Fitting a minibinder to the loops of a bacterial isomerase

The surface this binder covers is made mostly of loops, dotted with prolines and edged with charged side chains. It also takes in a phenylalanine on a strand and a helical stretch near the end of the chain. It belongs to 1-(5-phosphoribosyl)-5-[(5-phosphoribosylamino)methylideneamino] imidazole-4-carboxamide isomerase from Planctomycetota, an enzyme of histidine biosynthesis.

The target sequence: MFIYPAIDLLGGKCVRLRQGDYSQETVFSDDPAAVAKQWVARGADRLHLVDLDGAKAGKPINGDVIRRIVSAVDVPCQLGGGIRSEADLETVFGWGVRWAVLGTRALQEPGWVCRMADRYPARIVLGVDARNGFVATEGWLSTSATKATDLAKQVEKSPLAAVVYTDIAKDGMMSGPNFEQLAEMQAAVAIPVIASGGVSEHAHVAKLSAMNLFGCIIGRALYEGTVDLSLVLATTRTDAVQKATSG

The starting minibinder, 73 residues long: SNENMVRIFERLSKEFEKSDRERKKKIIKFMFEVIKYMNKKDKKKYARALIKAMADYAEELPEIYKQLLEMGR

Here is the predicted structure of the unmutated complex.
Amino acid sequence: MFIYPAIDLLGGKCVRLRQGDYSQETVFSDDPAAVAKQWVARGADRLHLVDLDGAKAGKPINGDVIRRIVSAVDVPCQLGGGIRSEADLETVFGWGVRWAVLGTRALQEPGWVCRMADRYPARIVLGVDARNGFVATEGWLSTSATKATDLAKQVEKSPLAAVVYTDIAKDGMMSGPNFEQLAEMQAAVAIPVIASGGVSEHAHVAKLSAMNLFGCIIGRALYEGTVDLSLVLATTRTDAVQKATSG
Amino acid sequence: SNENMVRIFERLSKEFEKSDRERKKKIIKFMFEVIKYMNKKDKKKYARALIKAMADYAEELPEIYKQLLEMGR
Repeated sequence: MFIYPAIDLLGGKCVRLRQGDYSQETVFSDDPAAVAKQWVARGADRLHLVDLDGAKAGKPINGDVIRRIVSAVDVPCQLGGGIRSEADLETVFGWGVRWAVLGTRALQEPGWVCRMADRYPARIVLGVDARNGFVATEGWLSTSATKATDLAKQVEKSPLAAVVYTDIAKDGMMSGPNFEQLAEMQAAVAIPVIASGGVSEHAHVAKLSAMNLFGCIIGRALYEGTVDLSLVLATTRTDAVQKATSG
Repeated sequence: SNENMVRIFERLSKEFEKSDRERKKKIIKFMFEVIKYMNKKDKKKYARALIKAMADYAEELPEIYKQLLEMGR
């Protein structure tokens, strides 16, 4: 299982928002490129980047710091936040990121996500935010009647790199990820599934790895030290082919 | 036989771990051909396995990746 250390970017700084609230930020570092180097020095082979300014503005914003991160490390980066057009995709790919996460427009226009994945094979990631398996709308204020698995099936015809599944009800909770909904998503589609939200201890990572998930995003737990990156990399590193065919 | 295809795939998986990038791409192509001769159940299972293993190579092998996604449904 791949581990994706998360770096959330606000005003060119490495931050964390409390429950997505832009008025309640914690600054972890003024130098996000140095944070990226630290995670890579501890063994990370990829990074997950969130452009929080871009998410708020509905367009890519943190290009300067993202370019510094990409230049500072030899590992591929995944970027989400504010990517809503083909011009936005060209912009962020021009910054040197490997994968782009499409969330807001994917929910409104699944056909556009398919066209982008057809144009950029294996470089487009579907970002799905859900509450108990149902797609969240309007910045998590509302829950639709659309199942997260049904949305993923609508785009499965195109060569997406992955689905990032975030359970909003588990985000920031001590109970861990929504293991049941992650298992349902993995069974429903052939697209690799990346777990996001609710990881706070090593046991959560071990359980996700035992479910043969493709990947896991870890944010706050790495900065707070409740999860050790080198330890989870050592315990989750395996032959993906052999593990995925086990059992 | 289907059992022979599964055995060949498992041997290629071990070789894949030991290989450099260029050899890994050759092994992915070979694994893809082996999967085609499997029964419907194993074809789905092993296609999903190869999709995950080739993730970092999928941009260089887009047609194989697309066909594996179809087999893995």

The binder's first helix lies by target Asp239 and Val241, its third reaches from target Thr245 to Pro192 and Phe214, and its fourth covers the target loops around Pro121 and Pro159. All structures and binding changes here are computed, and none has been tested in the lab. A script picks the swaps, and each variant is compared with the parent, the best design so far.

The first variant is A49K. Binder Ala49, in the third helix, only grazes target Val241, Ala244 and Thr245. Computed binding goes down sharply. The variant has no reliable placement on the target, so its contacts cannot be read, but a long, charged lysine probably fits poorly where a methyl group faces the target's helix.

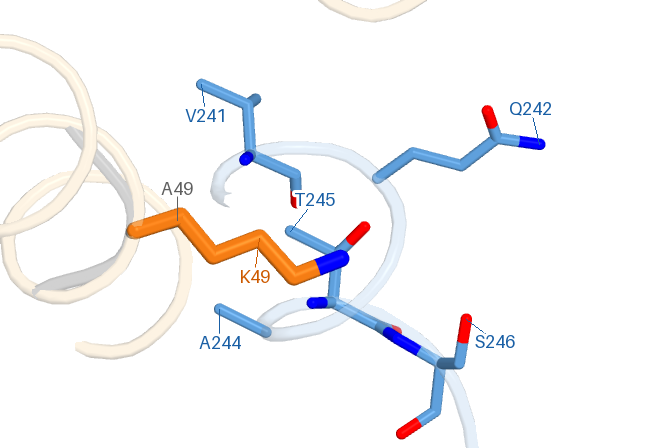
A49K laid onto the parent's pose, with the old side chain in gray, the new one in orange, and target residues including Val241, Ala244 and Thr245 in blue. The close-ups each come from a single predicted structure, whose polar contacts are dashed; a bond that most other predictions lack is treated as absent in the text.

E10K reverses a charge in the first helix, where binder Glu10 has no consistent partner on the target. Computed binding stays about the same, and the parent is kept. The lysine finds no partner either, which may be why it matters so little. Binder Glu17 loses its hydrogen bond to the backbone of target Asp239 at no apparent cost.

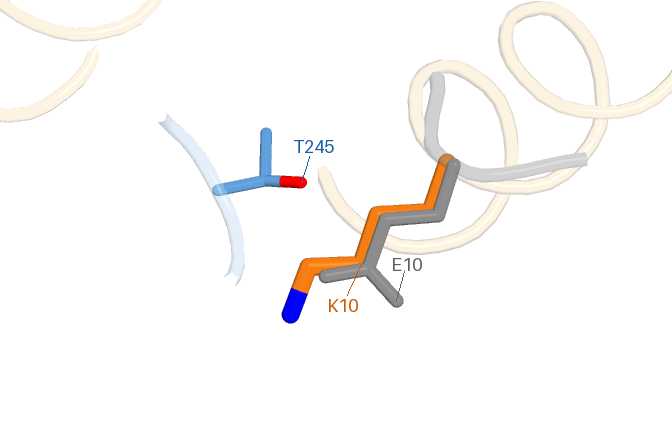
E10K on the binder, shown with target Thr245.

F9Q replaces binder Phe9, whose ring rests against target Val241. Computed binding falls a long way, and the modeled complex becomes uncertain. Valine offers only a hydrocarbon side chain, so a polar glutamine is probably a poor substitute for the ring that covers it.

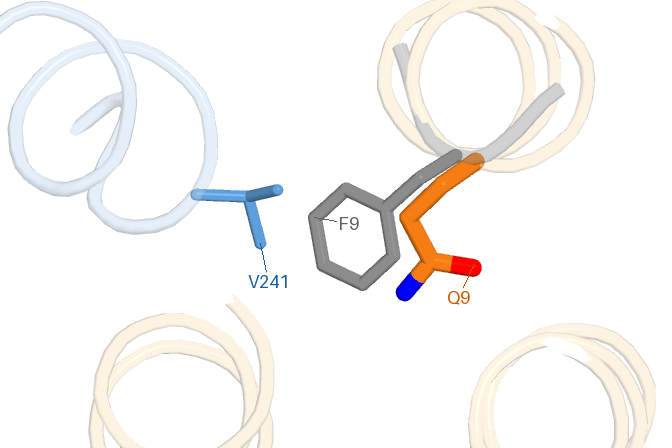
F9Q beside target Val241.

In the third helix, R48Y changes an arginine that hydrogen-bonds to the backbone of target Gln186 and Ala187 and leans on Ala190. The result is a large drop in computed binding, with no dependable pose. Arginine can donate hydrogen bonds to several backbone carbonyls from the end of a flexible arm, an arrangement that a rigid tyrosine likely cannot reproduce.

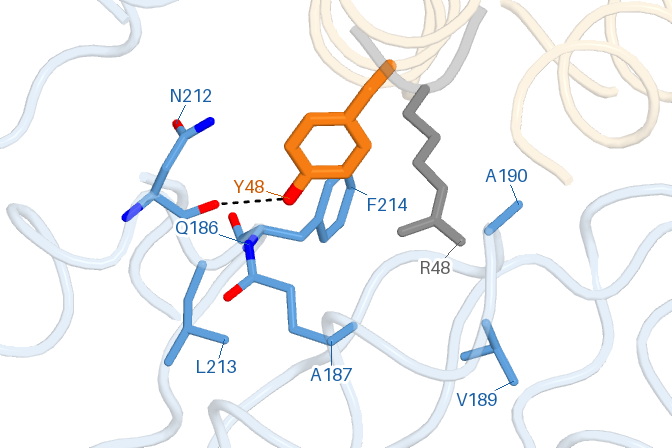
R48Y among target residues including Gln186, Ala187, Val189 and Ala190.

R73H alters the binder's C-terminal residue, which hydrogen-bonds to the backbone of target Glu156 and lies along Glu156 and Lys157. Computed binding goes down steeply, and the binder's position is left in doubt. Histidine is shorter and mostly uncharged, so it may lack both the reach and the attraction that arginine has near a glutamate.

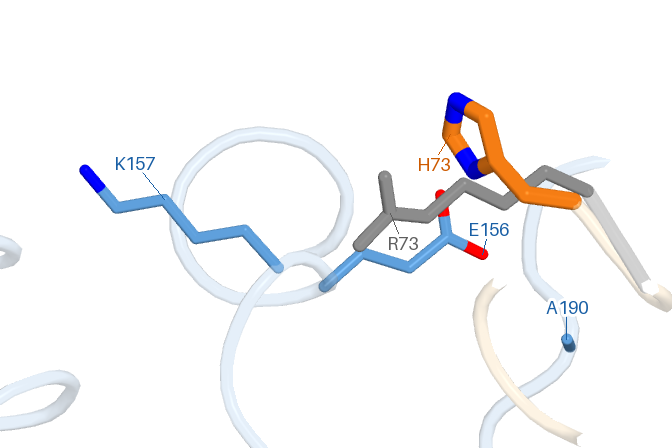
R73H laid onto the parent's pose, with target Glu156, Lys157 and Ala190.

The next variant pairs E10K with K66R. Neither binder Glu10 nor Lys66, in the fourth helix, holds a steady contact in the parent. Computed binding drops far below the parent's, without a trustworthy pose. Since E10K alone is neutral on this parent, suspicion falls on K66R or the combination, though the contacts offer no explanation.

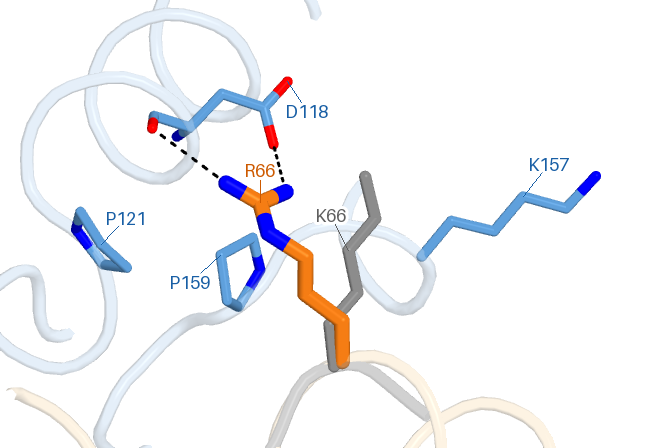
K66R with target Asp118, Pro121, Lys157 and Pro159.

G72F puts a ring at the end of the fourth helix, where binder Gly72 just brushes target Ala190. Computed binding goes down by a wide margin, and no clear pose emerges. There may be too little room for phenylalanine, or the helix end may need a backbone shape that glycine adopts more easily.

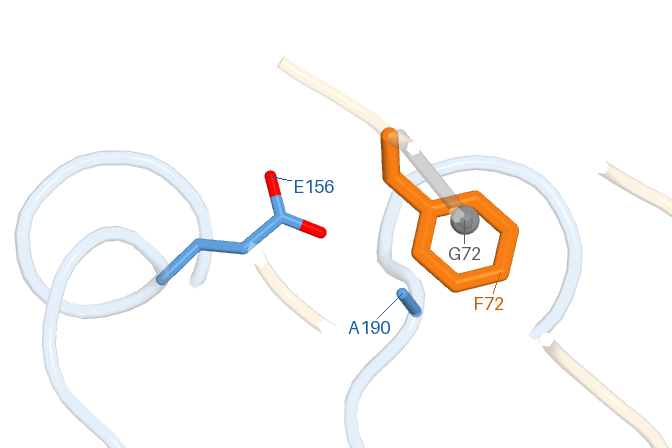
G72F laid onto the parent's pose, near target Glu156 and Ala190.

E17S shortens binder Glu17, which touches target Asp239 and hydrogen-bonds to its backbone, while also bringing two negative charges close together. Computed binding falls heavily, leaving no reliable complex to inspect. Any relief from charge repulsion is apparently outweighed. Losing the hydrogen bond seems an incomplete explanation, because the E10K variant loses it harmlessly; serine's weaker preference for helices may contribute.

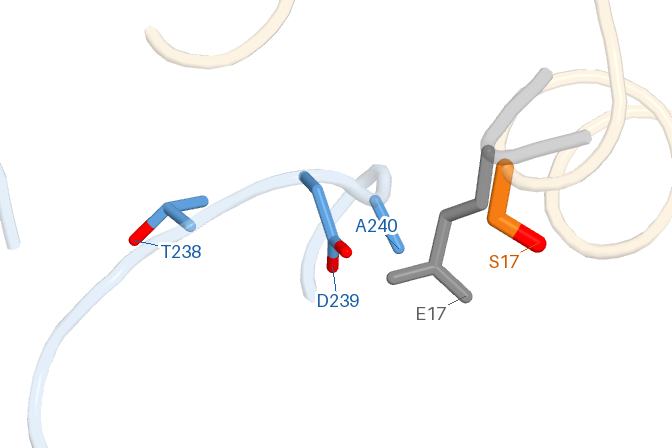
E17S next to target Thr238, Asp239 and Ala240.

Y46L exchanges binder Tyr46, which sits against target Thr245 from the third helix, for leucine. Computed binding goes up, and this variant becomes the parent. Leu46 now rests on target Ala244, and binder Lys45 moves its hydrogen bond from the backbone of target Thr245 to that of Ala244. Binder Glu10 gains contact with target Thr245 and binder Met31 with target Val241, while binder Glu17 lets go of target Asp239. The smaller side chain seems to let the target's helix settle more snugly against the binder.

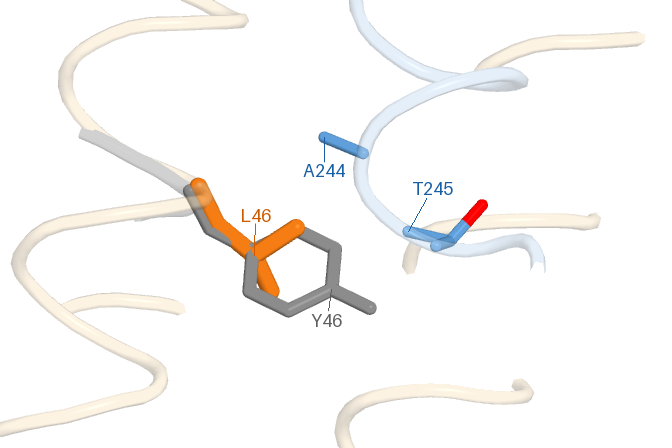
Y46L with target Ala244 and Thr245.

A49K is now tried on the Leu46 parent, in which binder Ala49 sits directly against target Val241. Computed binding goes down sharply. The lysine reaches the backbone of target Ser246 with a hydrogen bond, but binder Phe9 leaves target Val241, and binder Ser13 and Lys45 lose their hydrogen bonds to target Asp239 and Ala244, respectively. Its bulk appears to pry this patch apart, which would fit the result on both parents.

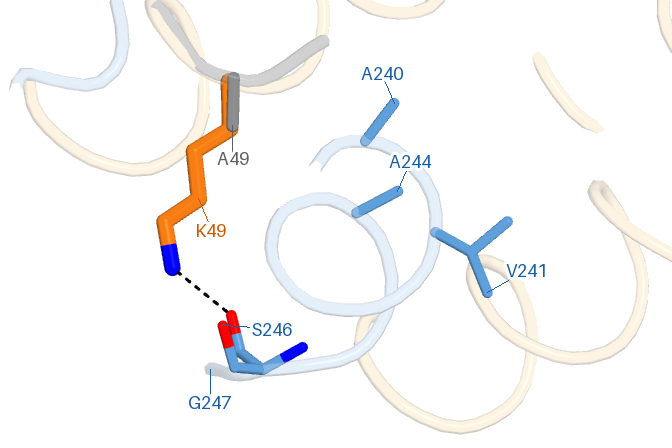
A49K with target residues including Val241, Ala244 and Ser246.

E10K also returns on this parent, where binder Glu10 touches target Thr245 and hydrogen-bonds to it. This time computed binding plunges, and the pose is uncertain. The likely difference is that the glutamate now has a job, accepting a hydrogen bond as lysine's side chain cannot. A swap that is harmless on one parent need not stay harmless once the interface shifts.

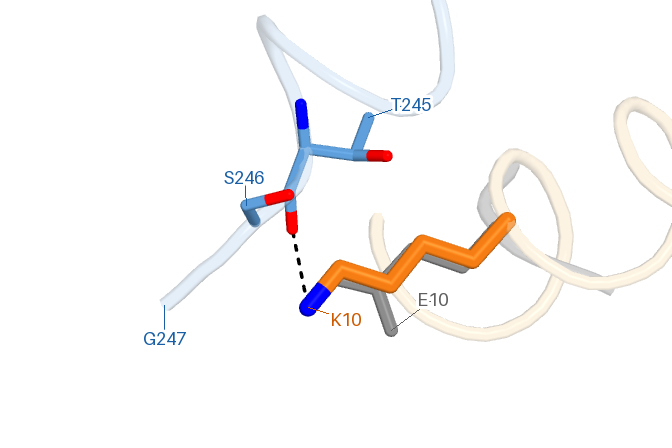
E10K near target Thr245, Ser246 and Gly247.

S13A removes the hydroxyl from binder Ser13, a first-helix residue that hydrogen-bonds to target Asp239 and touches Val241. Computed binding rises, so the swap joins Y46L in the parent. Ala13 keeps the contact with target Val241, and binder Glu17 touches target Asp239 again. Alanine suits both a helix and a nonpolar neighbor, which plausibly outweighs a hydrogen bond that water could supply instead.

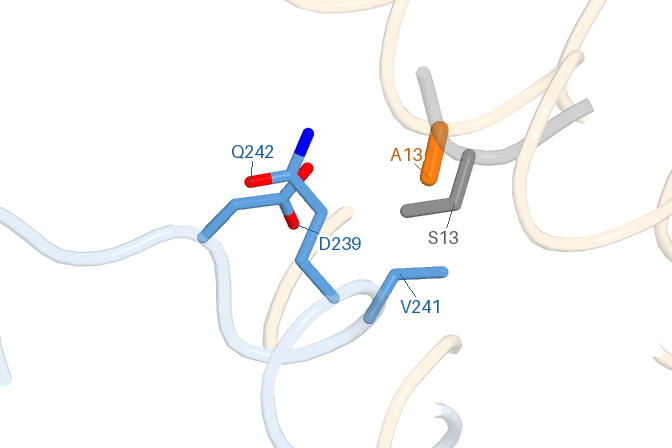
S13A with target Asp239, Val241 and Gln242.

One position along, K14E reverses the charge of binder Lys14, which makes only glancing contact with target Gln242. Computed binding goes down, and the parent stands. The glutamate meets Gln242 just as lightly, while binder Lys66 loses a contact it has in this parent with target Pro159. Extra negative charge near binder Glu10 and Glu17 could be unfavorable, but the local contacts do not settle the cause.

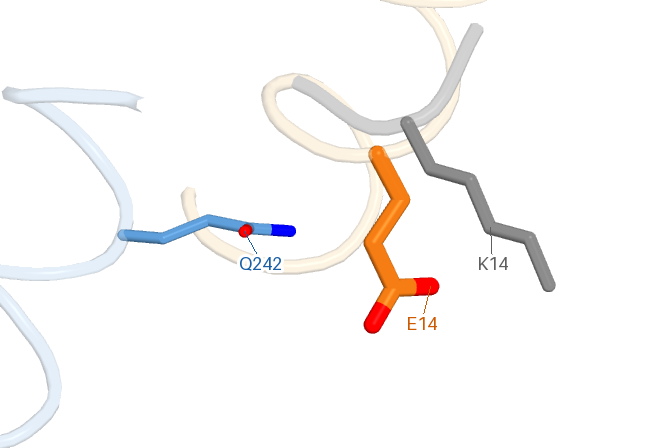
K14E beside target Gln242.

Another variant combines K14E with K52H. Binder Lys14 skims target Gln242, while binder Lys52, in the third helix, hydrogen-bonds to the backbone of target Asn212 and lies against Phe214 and Ala240. Computed binding goes up, and both swaps pass into the parent. His52 nestles against target Pro192 and Phe214, Glu14 has no regular partner, and binder Glu17 and Lys66 lose their target contacts. Because K14E alone lowers computed binding, the gain points to the histidine, whose flat ring probably suits the proline and phenylalanine rings. K52H is not tested alone, so it could still depend on Glu14.

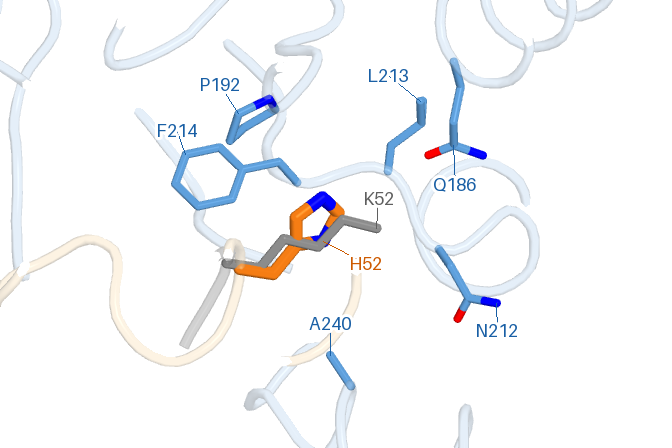
K52H among target residues including Pro192, Asn212, Phe214 and Ala240.

E59A trims binder Glu59, a loop residue that lies against target Arg123 and forms a salt bridge with it. Computed binding is essentially unchanged, and the swap is not carried forward. Ala59 still touches Arg123, and binder Ala55 picks up target Phe2. The salt bridge may be worth little in competition with water, or the new contact may offset its loss.

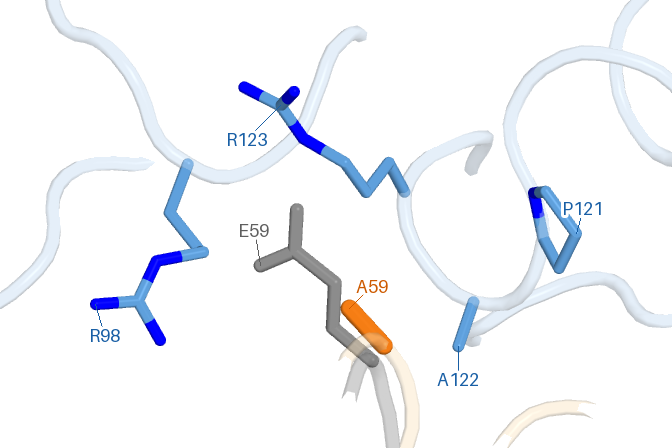
E59A with target Arg98, Pro121, Ala122 and Arg123.

A55Q and L69I arrive together. Binder Ala55, in the loop after the third helix, touches target Phe214, and binder Leu69, in the fourth helix, fits against target Pro159, Ala190 and Ile191. Computed binding goes down. Gln55 keeps Phe214 and adds contact with target Ala161, including a backbone hydrogen bond. Ile69 keeps Ile191 but trades Pro159 and Ala190 for target Glu156. Binder Glu17 and Arg48 regain contact with target Asp239 and Ala190, respectively. Poorer nonpolar packing by isoleucine could explain the decline, as could crowding by glutamine, and this variant cannot separate the two.

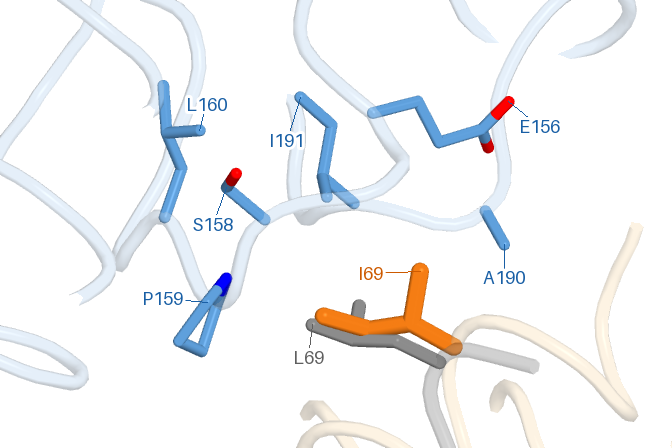
L69I with target residues including Glu156, Pro159, Ala190 and Ile191.

The best design overall carries S13A, K14E, Y46L and K52H. Its computed binding is far above that of the starting design, and its interface is predicted with confidence.

Its sequence: SNENMVRIFERLAEEFEKSDRERKKKIIKFMFEVIKYMNKKDKKKLARALIHAMADYAEELPEIYKQLLEMGR

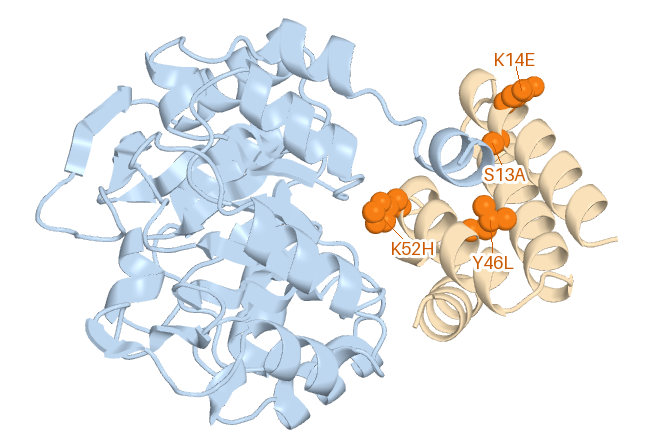
The whole final complex, with the target in pale blue, the binder in pale orange, and the side chains changed by S13A, K14E, Y46L and K52H as orange spheres.

The predictions favor a close, mostly nonpolar fit around the target's last helix. Binder Phe9, Ala13, Met31 and Ala49 surround target Val241, with a large hydrophobic side chain preferred at position 9 and small ones at 13 and 49. Leucine is favored over tyrosine at 46, where it meets target Ala244 alongside binder Lys45. In that arrangement, binder position 10 does better keeping its glutamate beside target Thr245.

Across the loops, the favored design has arginine at binder position 48 to hydrogen-bond to the target's backbone, histidine at 52 (tested together with Glu14) against target Pro192 and Phe214, and arginine at 73 beside target Glu156. Binder Tyr65 and Leu69 cover the area around target Pro159, and binder Asp56 pairs with target Arg46, although no variant isolates their contributions. The salt bridge from binder Glu59 looks dispensable.

The predictions argue against bulk at binder positions 49 and 72, a polar replacement for Phe9, and rings in place of Arg48 or Arg73. They also counsel caution with E17S, with K14E alone, and with the pairs E10K plus K66R and A55Q plus L69I. On this surface, they tend to favor a side chain that fits closely over one that merely adds a hydrogen bond.